The target is the bacterial transcriptional regulator MraZ.

Target sequence: MADFYGKHDNVIDPKGRLYVPAAFRKALPEEANDTFVVTRGLDGCLSVYGLDDWNRVKDGLRRLSSTKKNDRQFIRLLLSQAAQTKVDRQGRIAIPKNLLEIAGIEDQATAIGVLGKFELWNPERYEQYMQDADEHFAETAENIGIENLL

Starting nanobody, numbered sequentially along the chain: QVQLVETGGGLVQPGGSLRLSCAASGFIFKLYAIGWARQVPGKGLEWVSYINYEGNTNYQSSVKGRFTISRDNAKSTVYLQMNSLKPEDTAVYYCARADFGGDGVDSLEDYDYWGQGTQVTVSS

The predicted pose of the binder on its target:
């Protein structure tokens, strides 16, 4: 089980490959076989899982009811757009062009560790999306009820 | 336009030291790996060292322990400190940019932009 955290700005090369930060590659367990799974995220970004954590996501999805239309549509979008990509010898993963387009990612990306996965963002979109949260950080911690951990 | 400009070359005696500088412009410097290569007389161009965007370094075996690559992102500059210089280190030294920030850029084809080079001469 991976434990991703931190923020890294990176380039996307002309072939759509992203250098995965050394800390994120080291967080990948042996059972992931140097393999990530990239799919769409929930907030206009991409989600990147180690293969081991992706298998846990799939197990969770198997428990959803097939009788709910919205659940079926969500599963179809998530799984049909998921791509396995093995880390190459230079530490890069290939990202399908359609996923880069969905996230608005061109030649630069912001990688954000969020524990069980990391996210890839268009850098400007990320800064805009998180502007309000940054201003209200302490208030949000109290509303969630986690200030005792901090 | 991407530019890389090397300075700091010159003539030194064996055992001496030089520090090369590579001033970069025209790209977001902190996101890229930067390397040094050298053209040795009578031999081809060979890779010498790189520093990745996170500050991790690697060196050709013949210079490891004698050369140190470093970067200053605020000045968009890479340095190559060359100590214990030998006559076989005589070469034109080039600074080069990889097309990404990562590791394993120890082959010449990994670099897409090159400087004009600076001469280092170690007289025996």
């Amino acid at each position: 089980m991976a434990d991703f955290y931190g923020k890294h700005d990176n380039v996307i090369d002309p072939k759509g490959r992203l250098y995965v930060p050394a800390a994120f590659r080291k967080a990948l367990p042996e059972e992931a076989n140097d393999t990530f799974v990239v799919t769409r995220g929930l907030d206009g970004c991409l989600s990147v899982y180690g293969l081991d954590d992706w298998n846990r996501v799939k197990d969770g999805l198997r428990r959803l009811s097939s009788t709910k239309k919205n659940d079926r549509q969500f599963i179809r979008l998530l799984l049909s757009q998921a791509a396995q990509t093995k880390v190459d010898r230079q530490g890069r993963i290939a990202i399908p062009k359609n996923l880069l387009e969905i996230a608005g990612i061109e030649d630069q990306a912001t990688a954000i560790g969020v524990l069980g996965k990391f996210e890839l963002w268009n850098p400007e979109r990320y800064e805009q999306y998180m502007q309000d949260a940054d201003e209200h950080f302490a208030e949000t911690a109290e509303n969630i009820g986690i200030e005792n951990l901090l | 336009q991407v530019q890389l400009v090397e300075t700091g070359g010159g003539l030194v005696q064996p055992g001496g030291s030089l520090r090369l500088s590579c001033a970069a412009s025209g790209f977001i410097f902190k996101l890229y790996a930067i390397g040094w290569a050298r053209q040795v007389p009578g031999k081809g161009l060979e890779w010498v060292s790189y520093i990745n965007y996170e500050g991790n370094t690697n060196y050709q075996s013949s210079v490891k322990g004698r050369f140190t690559i470093s970067r200053d992102n605020a000045k968009s500059t890479v340095y190559l400190q060359m100590n214990s210089l030998k006559p076989e280190d005589t070469a034109v030294y080039y600074c080069a940019r990889a097309d990404f920030g990562g590791d394993g850029v120890d082959s010449l084809e990994d670099y897409d932009y090159w400087g004009q080079g600076t001469q280092v001469t170690v007289s025996s």

Every structure here is predicted, and every statement about binding is inferred from those predictions rather than measured.

What happens with D103G in the nanobody's CDR3, where the aspartate hydrogen-bonds to target Y19 and forms a salt bridge with target R25? The variant is expected to be a much weaker binder, so the starting design remains the incumbent, our best so far. No reliable pose emerges. Glycine has no side chain to reach either partner, and it may also loosen the loop.

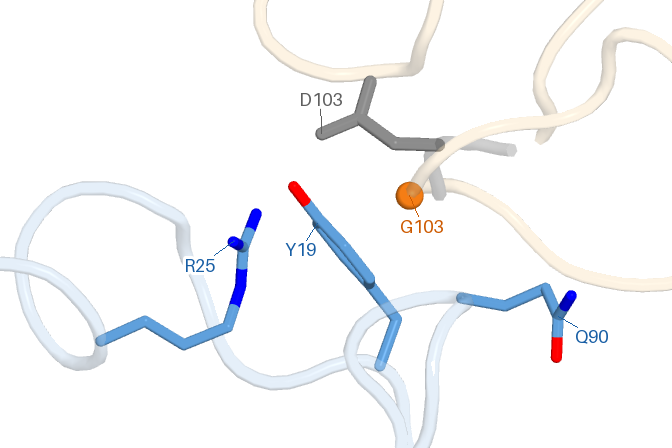
D103G beside target Y19, R25 and Q90, with close-ups showing the old side chain in gray, the new one in orange and target residues in blue. Each close-up shows one of several predicted models, with close polar atoms joined by dashes; the discussion ignores those that don't recur across predictions.

How does V105A fare, given that this CDR3 valine only grazes target Q90? We again expect a much weaker binder, with no dependable placement on the target. So slight a contact does not explain the loss.

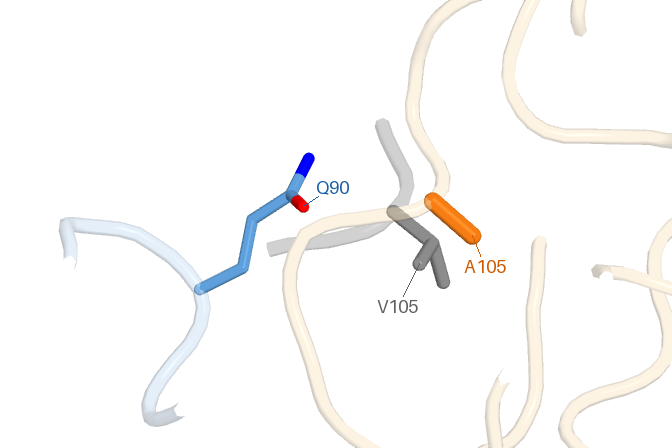
V105A near target Q90.

In CDR2, E54 hydrogen-bonds to target Y19 and to the backbone of target A22. What does E54S do? It is expected to give a far weaker binder, whose complex cannot be modelled with confidence. Serine can form hydrogen bonds, but it is probably too short to reach both partners.

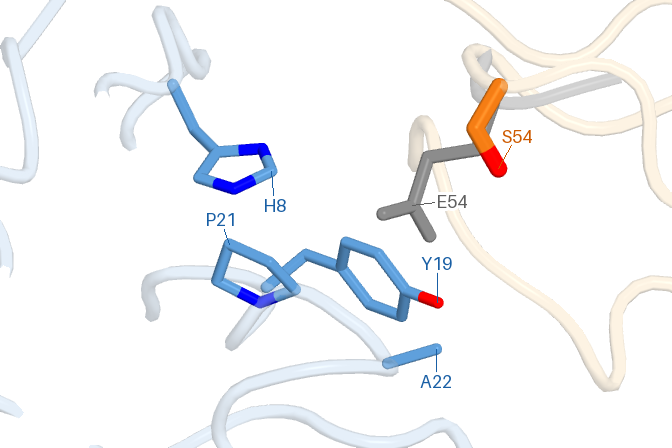
E54S laid onto the earlier design's pose, with target H8, Y19, P21 and A22.

And what of E54I, which replaces the same glutamate and its bonds to target Y19 and A22? This too is expected to be a much weaker binder, and its pose is unresolved. Isoleucine's side chain cannot hydrogen-bond, so the two steps together suggest that the site needs both reach and a polar tip.

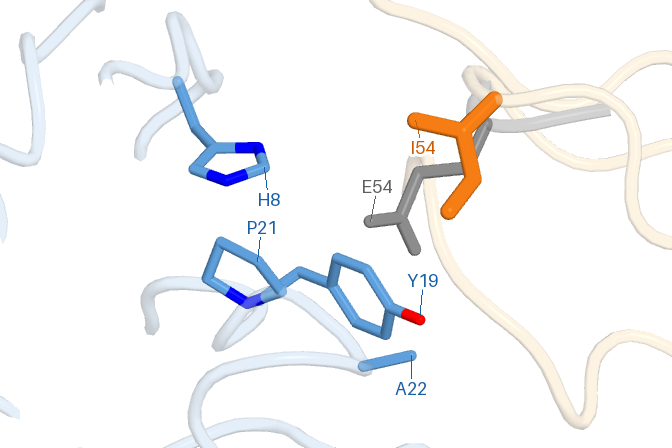
E54I overlaid on the earlier pose, with target H8, Y19, P21 and A22.

G104 in CDR3 uses its backbone to hydrogen-bond with target Q90. What follows from G104N? The design is expected to be a stronger binder and becomes the incumbent. The backbone of N104 bonds to target R89 as well as Q90, while its side chain rests against R89 and bonds to that residue's backbone. Binder E54 also settles against target Y19. The added hold on the target's loop is the likely benefit.

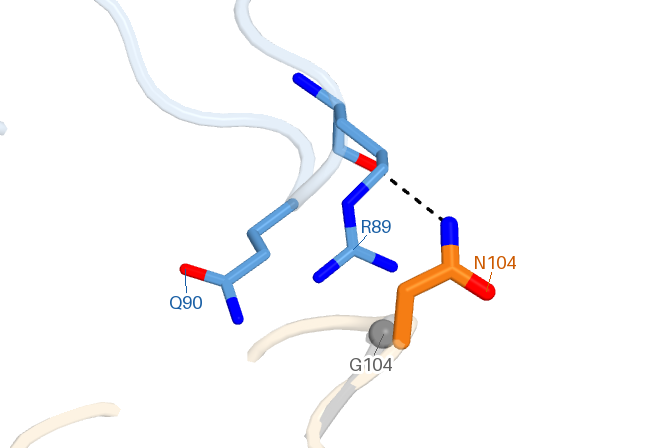
G104N beside target R89 and Q90.

With that asparagine bonded to target R89 and Q90, where does N104E take us? To what is expected to be a weaker binder, so N104 stays. The glutamate lies against both residues, forms a salt bridge with R89 and keeps the backbone bond to Q90. However, the asparagine's hydrogen bonds to R89 disappear, as does a backbone bond between binder D103 and target Q90. The charge pair apparently does not repay those losses.

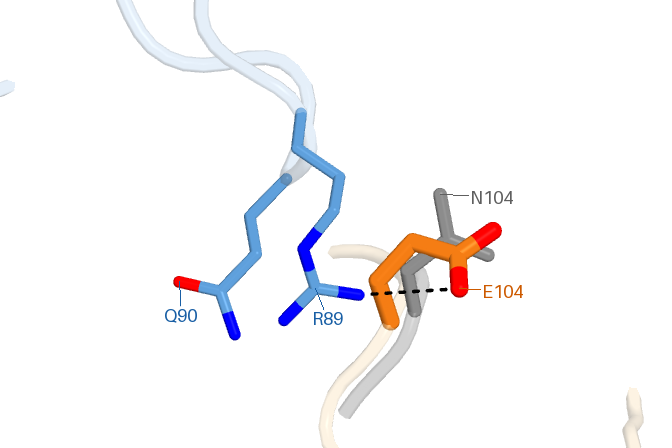
N104E beside target R89 and Q90.

Binder D103 now engages target Y19, R25 and the backbone of Q90. What would you guess for D103F? The expectation is a weaker binder, and the incumbent stands. The ring lies against all three residues and binder D99 gains a salt bridge with target R92, but the aspartate's polar bonds are gone and binder N104 no longer rests on target R89. Packing seems to compensate only partly in this setting.

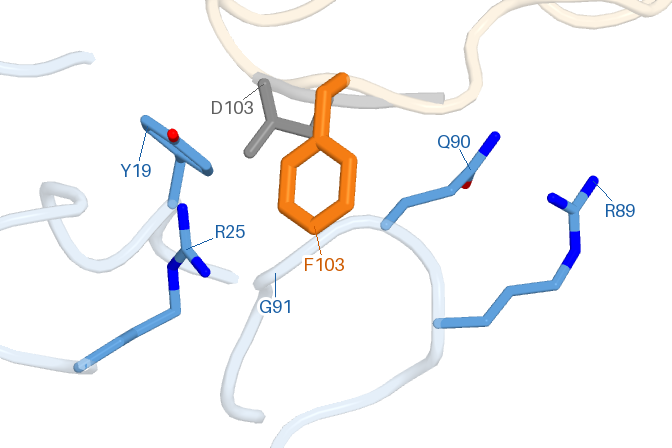
D103F among target Y19, R25, R89, Q90 and G91.

What about I28M/N52G, when I28 in CDR1 merely brushes target Q108 and N52 in CDR2 hardly meets target Y19? The pair is expected to make a far weaker binder, and no trustworthy pose is found. Such light contacts do not account for that. Glycine might unsettle CDR2, but this step cannot separate the two mutations.

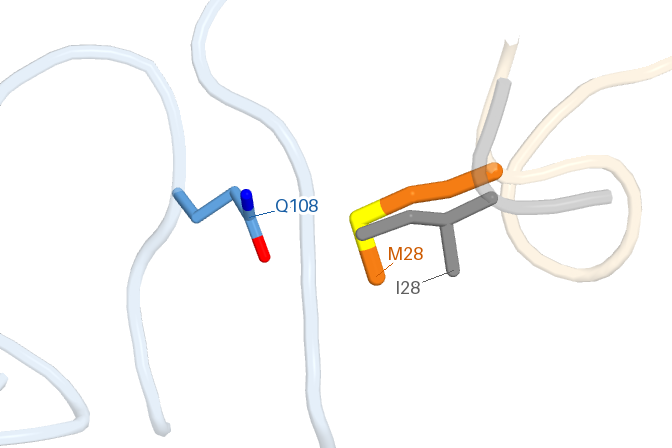
I28M near target Q108.

Y53 in CDR2 hydrogen-bonds to target N10 and lies against both N10 and target Y19. How does Y53E turn out? A much weaker binder is expected, with its position on the target left uncertain. Glutamate probably gives up useful nonpolar packing, and it puts another negative charge beside binder E54.

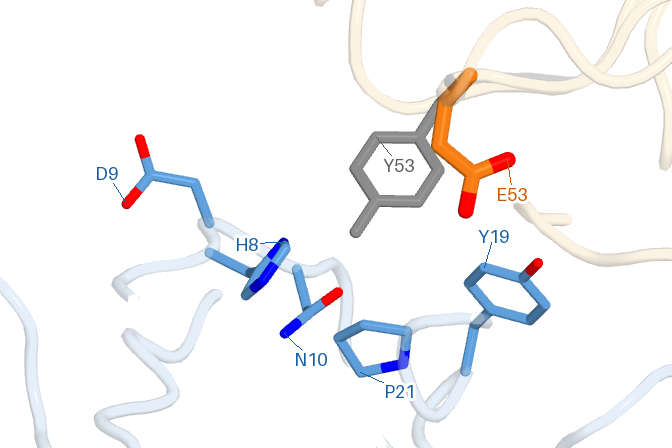
Y53E with target H8, D9, N10, Y19 and P21.

In CDR3, D99 skims target V11, D13 and R92, while N104 bonds to target R89 and Q90. What comes of D99Y/N104A? The variant is expected to be about as strong a binder as the incumbent, which stays. Y99 rests on target P14, and A104 sits against target R89 and Q90, keeping the backbone bond to Q90. New packing may offset the lost bonds to R89, though neither mutation is tested alone.

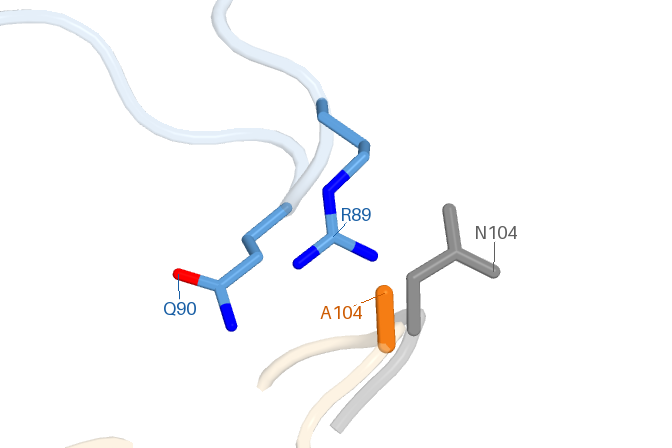
N104A beside target R89 and Q90.

Y32 in CDR1 leans on target V11, and F100 in CDR3 nestles against target Y19, Q90 and R92. What does Y32F/F100G bring? We expect a weaker binder, and neither mutation is kept. F32 still meets V11, but G100 only brushes that residue, and binder N104 loses its backbone bond to target Q90. The missing ring at 100 is a plausible cause, although a contribution from Y32F cannot be excluded.

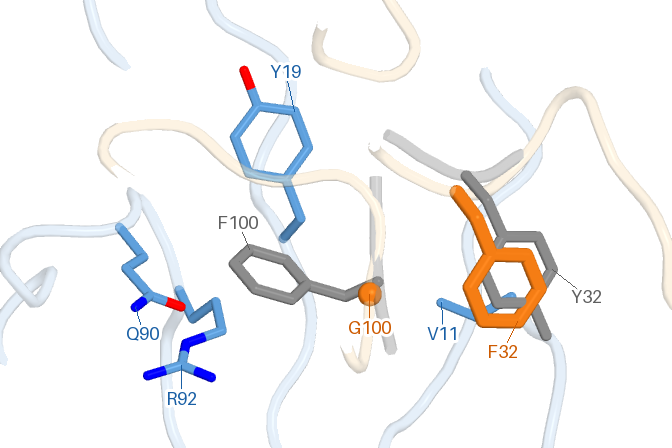
F100G and Y32F with target V11, Y19, Q90 and R92.

What is the effect of I28H, at the CDR1 position that just reaches target Q108? The result is expected to be neither a stronger nor a weaker binder, so I28 remains. Histidine does hydrogen-bond to Q108, but at the edge of an interface such a bond may be worth little more than the bonds to water it replaces.

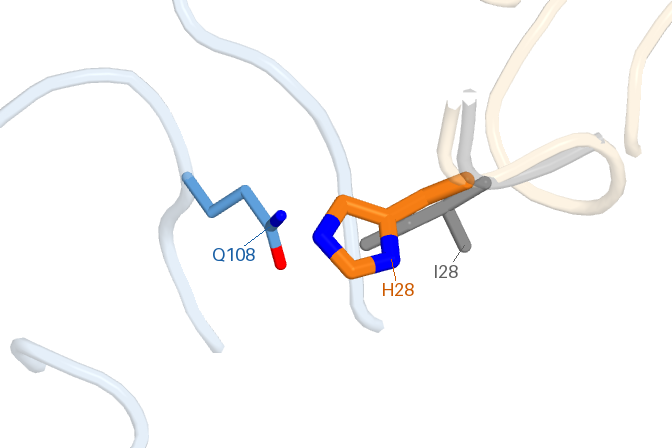
I28H near target Q108.

And F100Y, which adds a hydroxyl to the ring lying against target Y19, Q90 and R92? It is expected to be a much weaker binder, and no convincing complex is predicted. Perhaps the site has no room for the longer side chain, or buries the hydroxyl without a partner.

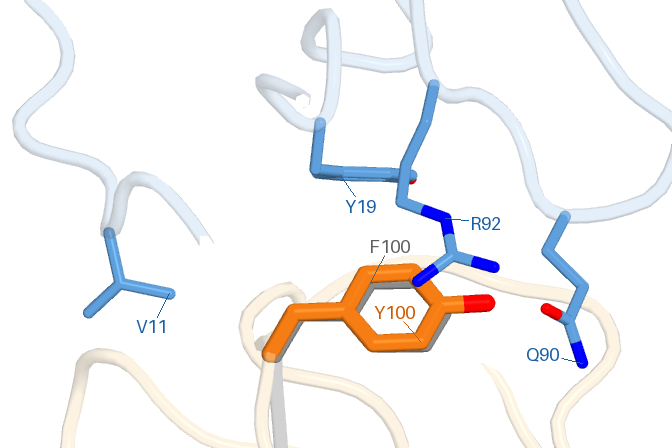
F100Y laid onto the earlier pose, with target V11, Y19, Q90 and R92.

Binder Y53 contacts target N10 and Y19, and binder D103 bonds to target Y19, R25 and Q90. How does Y53I/D103F fare? This design is expected to be a stronger binder, and both mutations join G104N in the incumbent. I53 rests on target Y19, F103 spreads across target Y19, R25, Q90 and G91, and binder D99 gains a salt bridge with target R92. Since D103F alone is unfavorable on the same background, Y53I makes the difference here, though its effect without F103 is unknown. The smaller residue at 53 may let both nonpolar side chains fit around Y19.

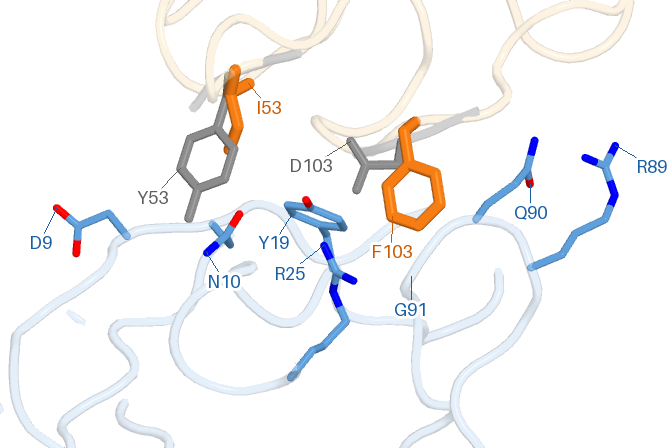
Y53I and D103F with target residues including N10, Y19, R25, Q90 and G91.

In this incumbent, F100 still sits against target Y19, Q90 and R92. What does F100H do? It is expected to give a much stronger binder, which takes over as incumbent. H100 keeps the packing against Q90 and R92 and adds a hydrogen bond to Q90. Binder F103 gains a backbone-to-backbone bond with Q90 too, while binder D99 loses its salt bridge with R92. A compact polar ring probably fits this loop better than phenylalanine or the longer tyrosine, while filling space that glycine leaves empty.

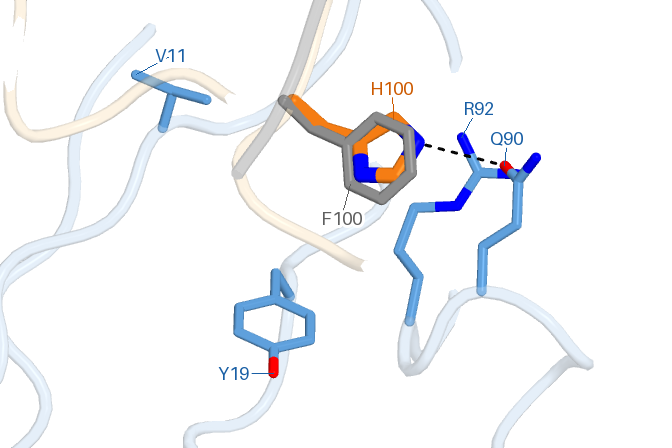
F100H with target V11, Y19, Q90 and R92.

Binder D99 now rests on target P14, close to the like charge of target D13. What should we make of D99H? It is expected to be a binder of similar strength, and the incumbent keeps D99. Histidine makes only glancing contact with target V11, D13 and P14, so any relief from repulsion may be cancelled by lost packing.

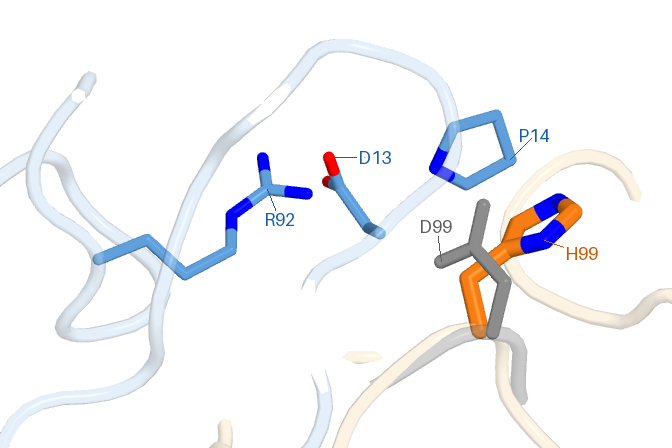
D99H near target D13, P14 and R92.

What happens with G102M, where the CDR3 glycine lightly touches target Y19 and Q90? A far weaker binder is expected, so G102 stays. The variant has no reliable pose. Methionine may crowd the interface, or the loop may need a backbone shape that glycine adopts most easily.

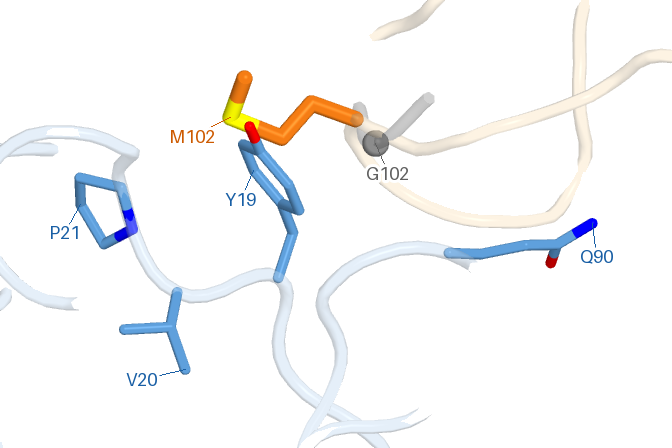
G102M overlaid on the earlier pose, with target Y19, V20, P21 and Q90.

The best design overall carries Y53I/F100H/D103F/G104N. It is expected to be a much stronger binder than the starting nanobody, and its interface is predicted with confidence.

Its sequence is: QVQLVETGGGLVQPGGSLRLSCAASGFIFKLYAIGWARQVPGKGLEWVSYINIEGNTNYQSSVKGRFTISRDNAKSTVYLQMNSLKPEDTAVYYCARADHGGFNVDSLEDYDYWGQGTQVTVSS

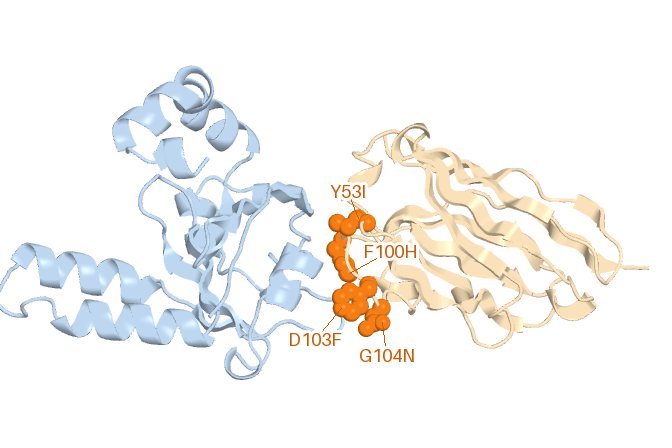
The final complex, with the target pale blue, the binder pale orange and side chains that differ from the start as orange spheres.

So what does MraZ want from a binder? The predictions favor one that surrounds target Y19 and holds the target stretch from R89 to R92. In CDR3, that means a compact, hydrogen-bonding ring at 100 and a neutral residue at 104, where asparagine can bond to the target's backbone. Phenylalanine is favored at 103 when paired with the smaller, nonpolar isoleucine at 53, and position 54 calls for the long polar reach of glutamate. Around this core, binder L31 and Y32 cover target V11, binder N52 bonds to target Y19, binder D106 pairs with target R89, and binder D110 bonds to target Q90, although no step isolates their contributions.

The predictions disfavor glycine at binder position 103, glutamate at 53 or 104, serine or isoleucine at 54, and tyrosine at 100, as well as the pairs I28M/N52G and Y32F/F100G. They also favor leaving binder G102 and V105 alone, however little these touch the target. Histidine at 28 or 99 brings no predicted gain, so an added hydrogen bond or a removed repulsion is best judged by the fit of the whole interface.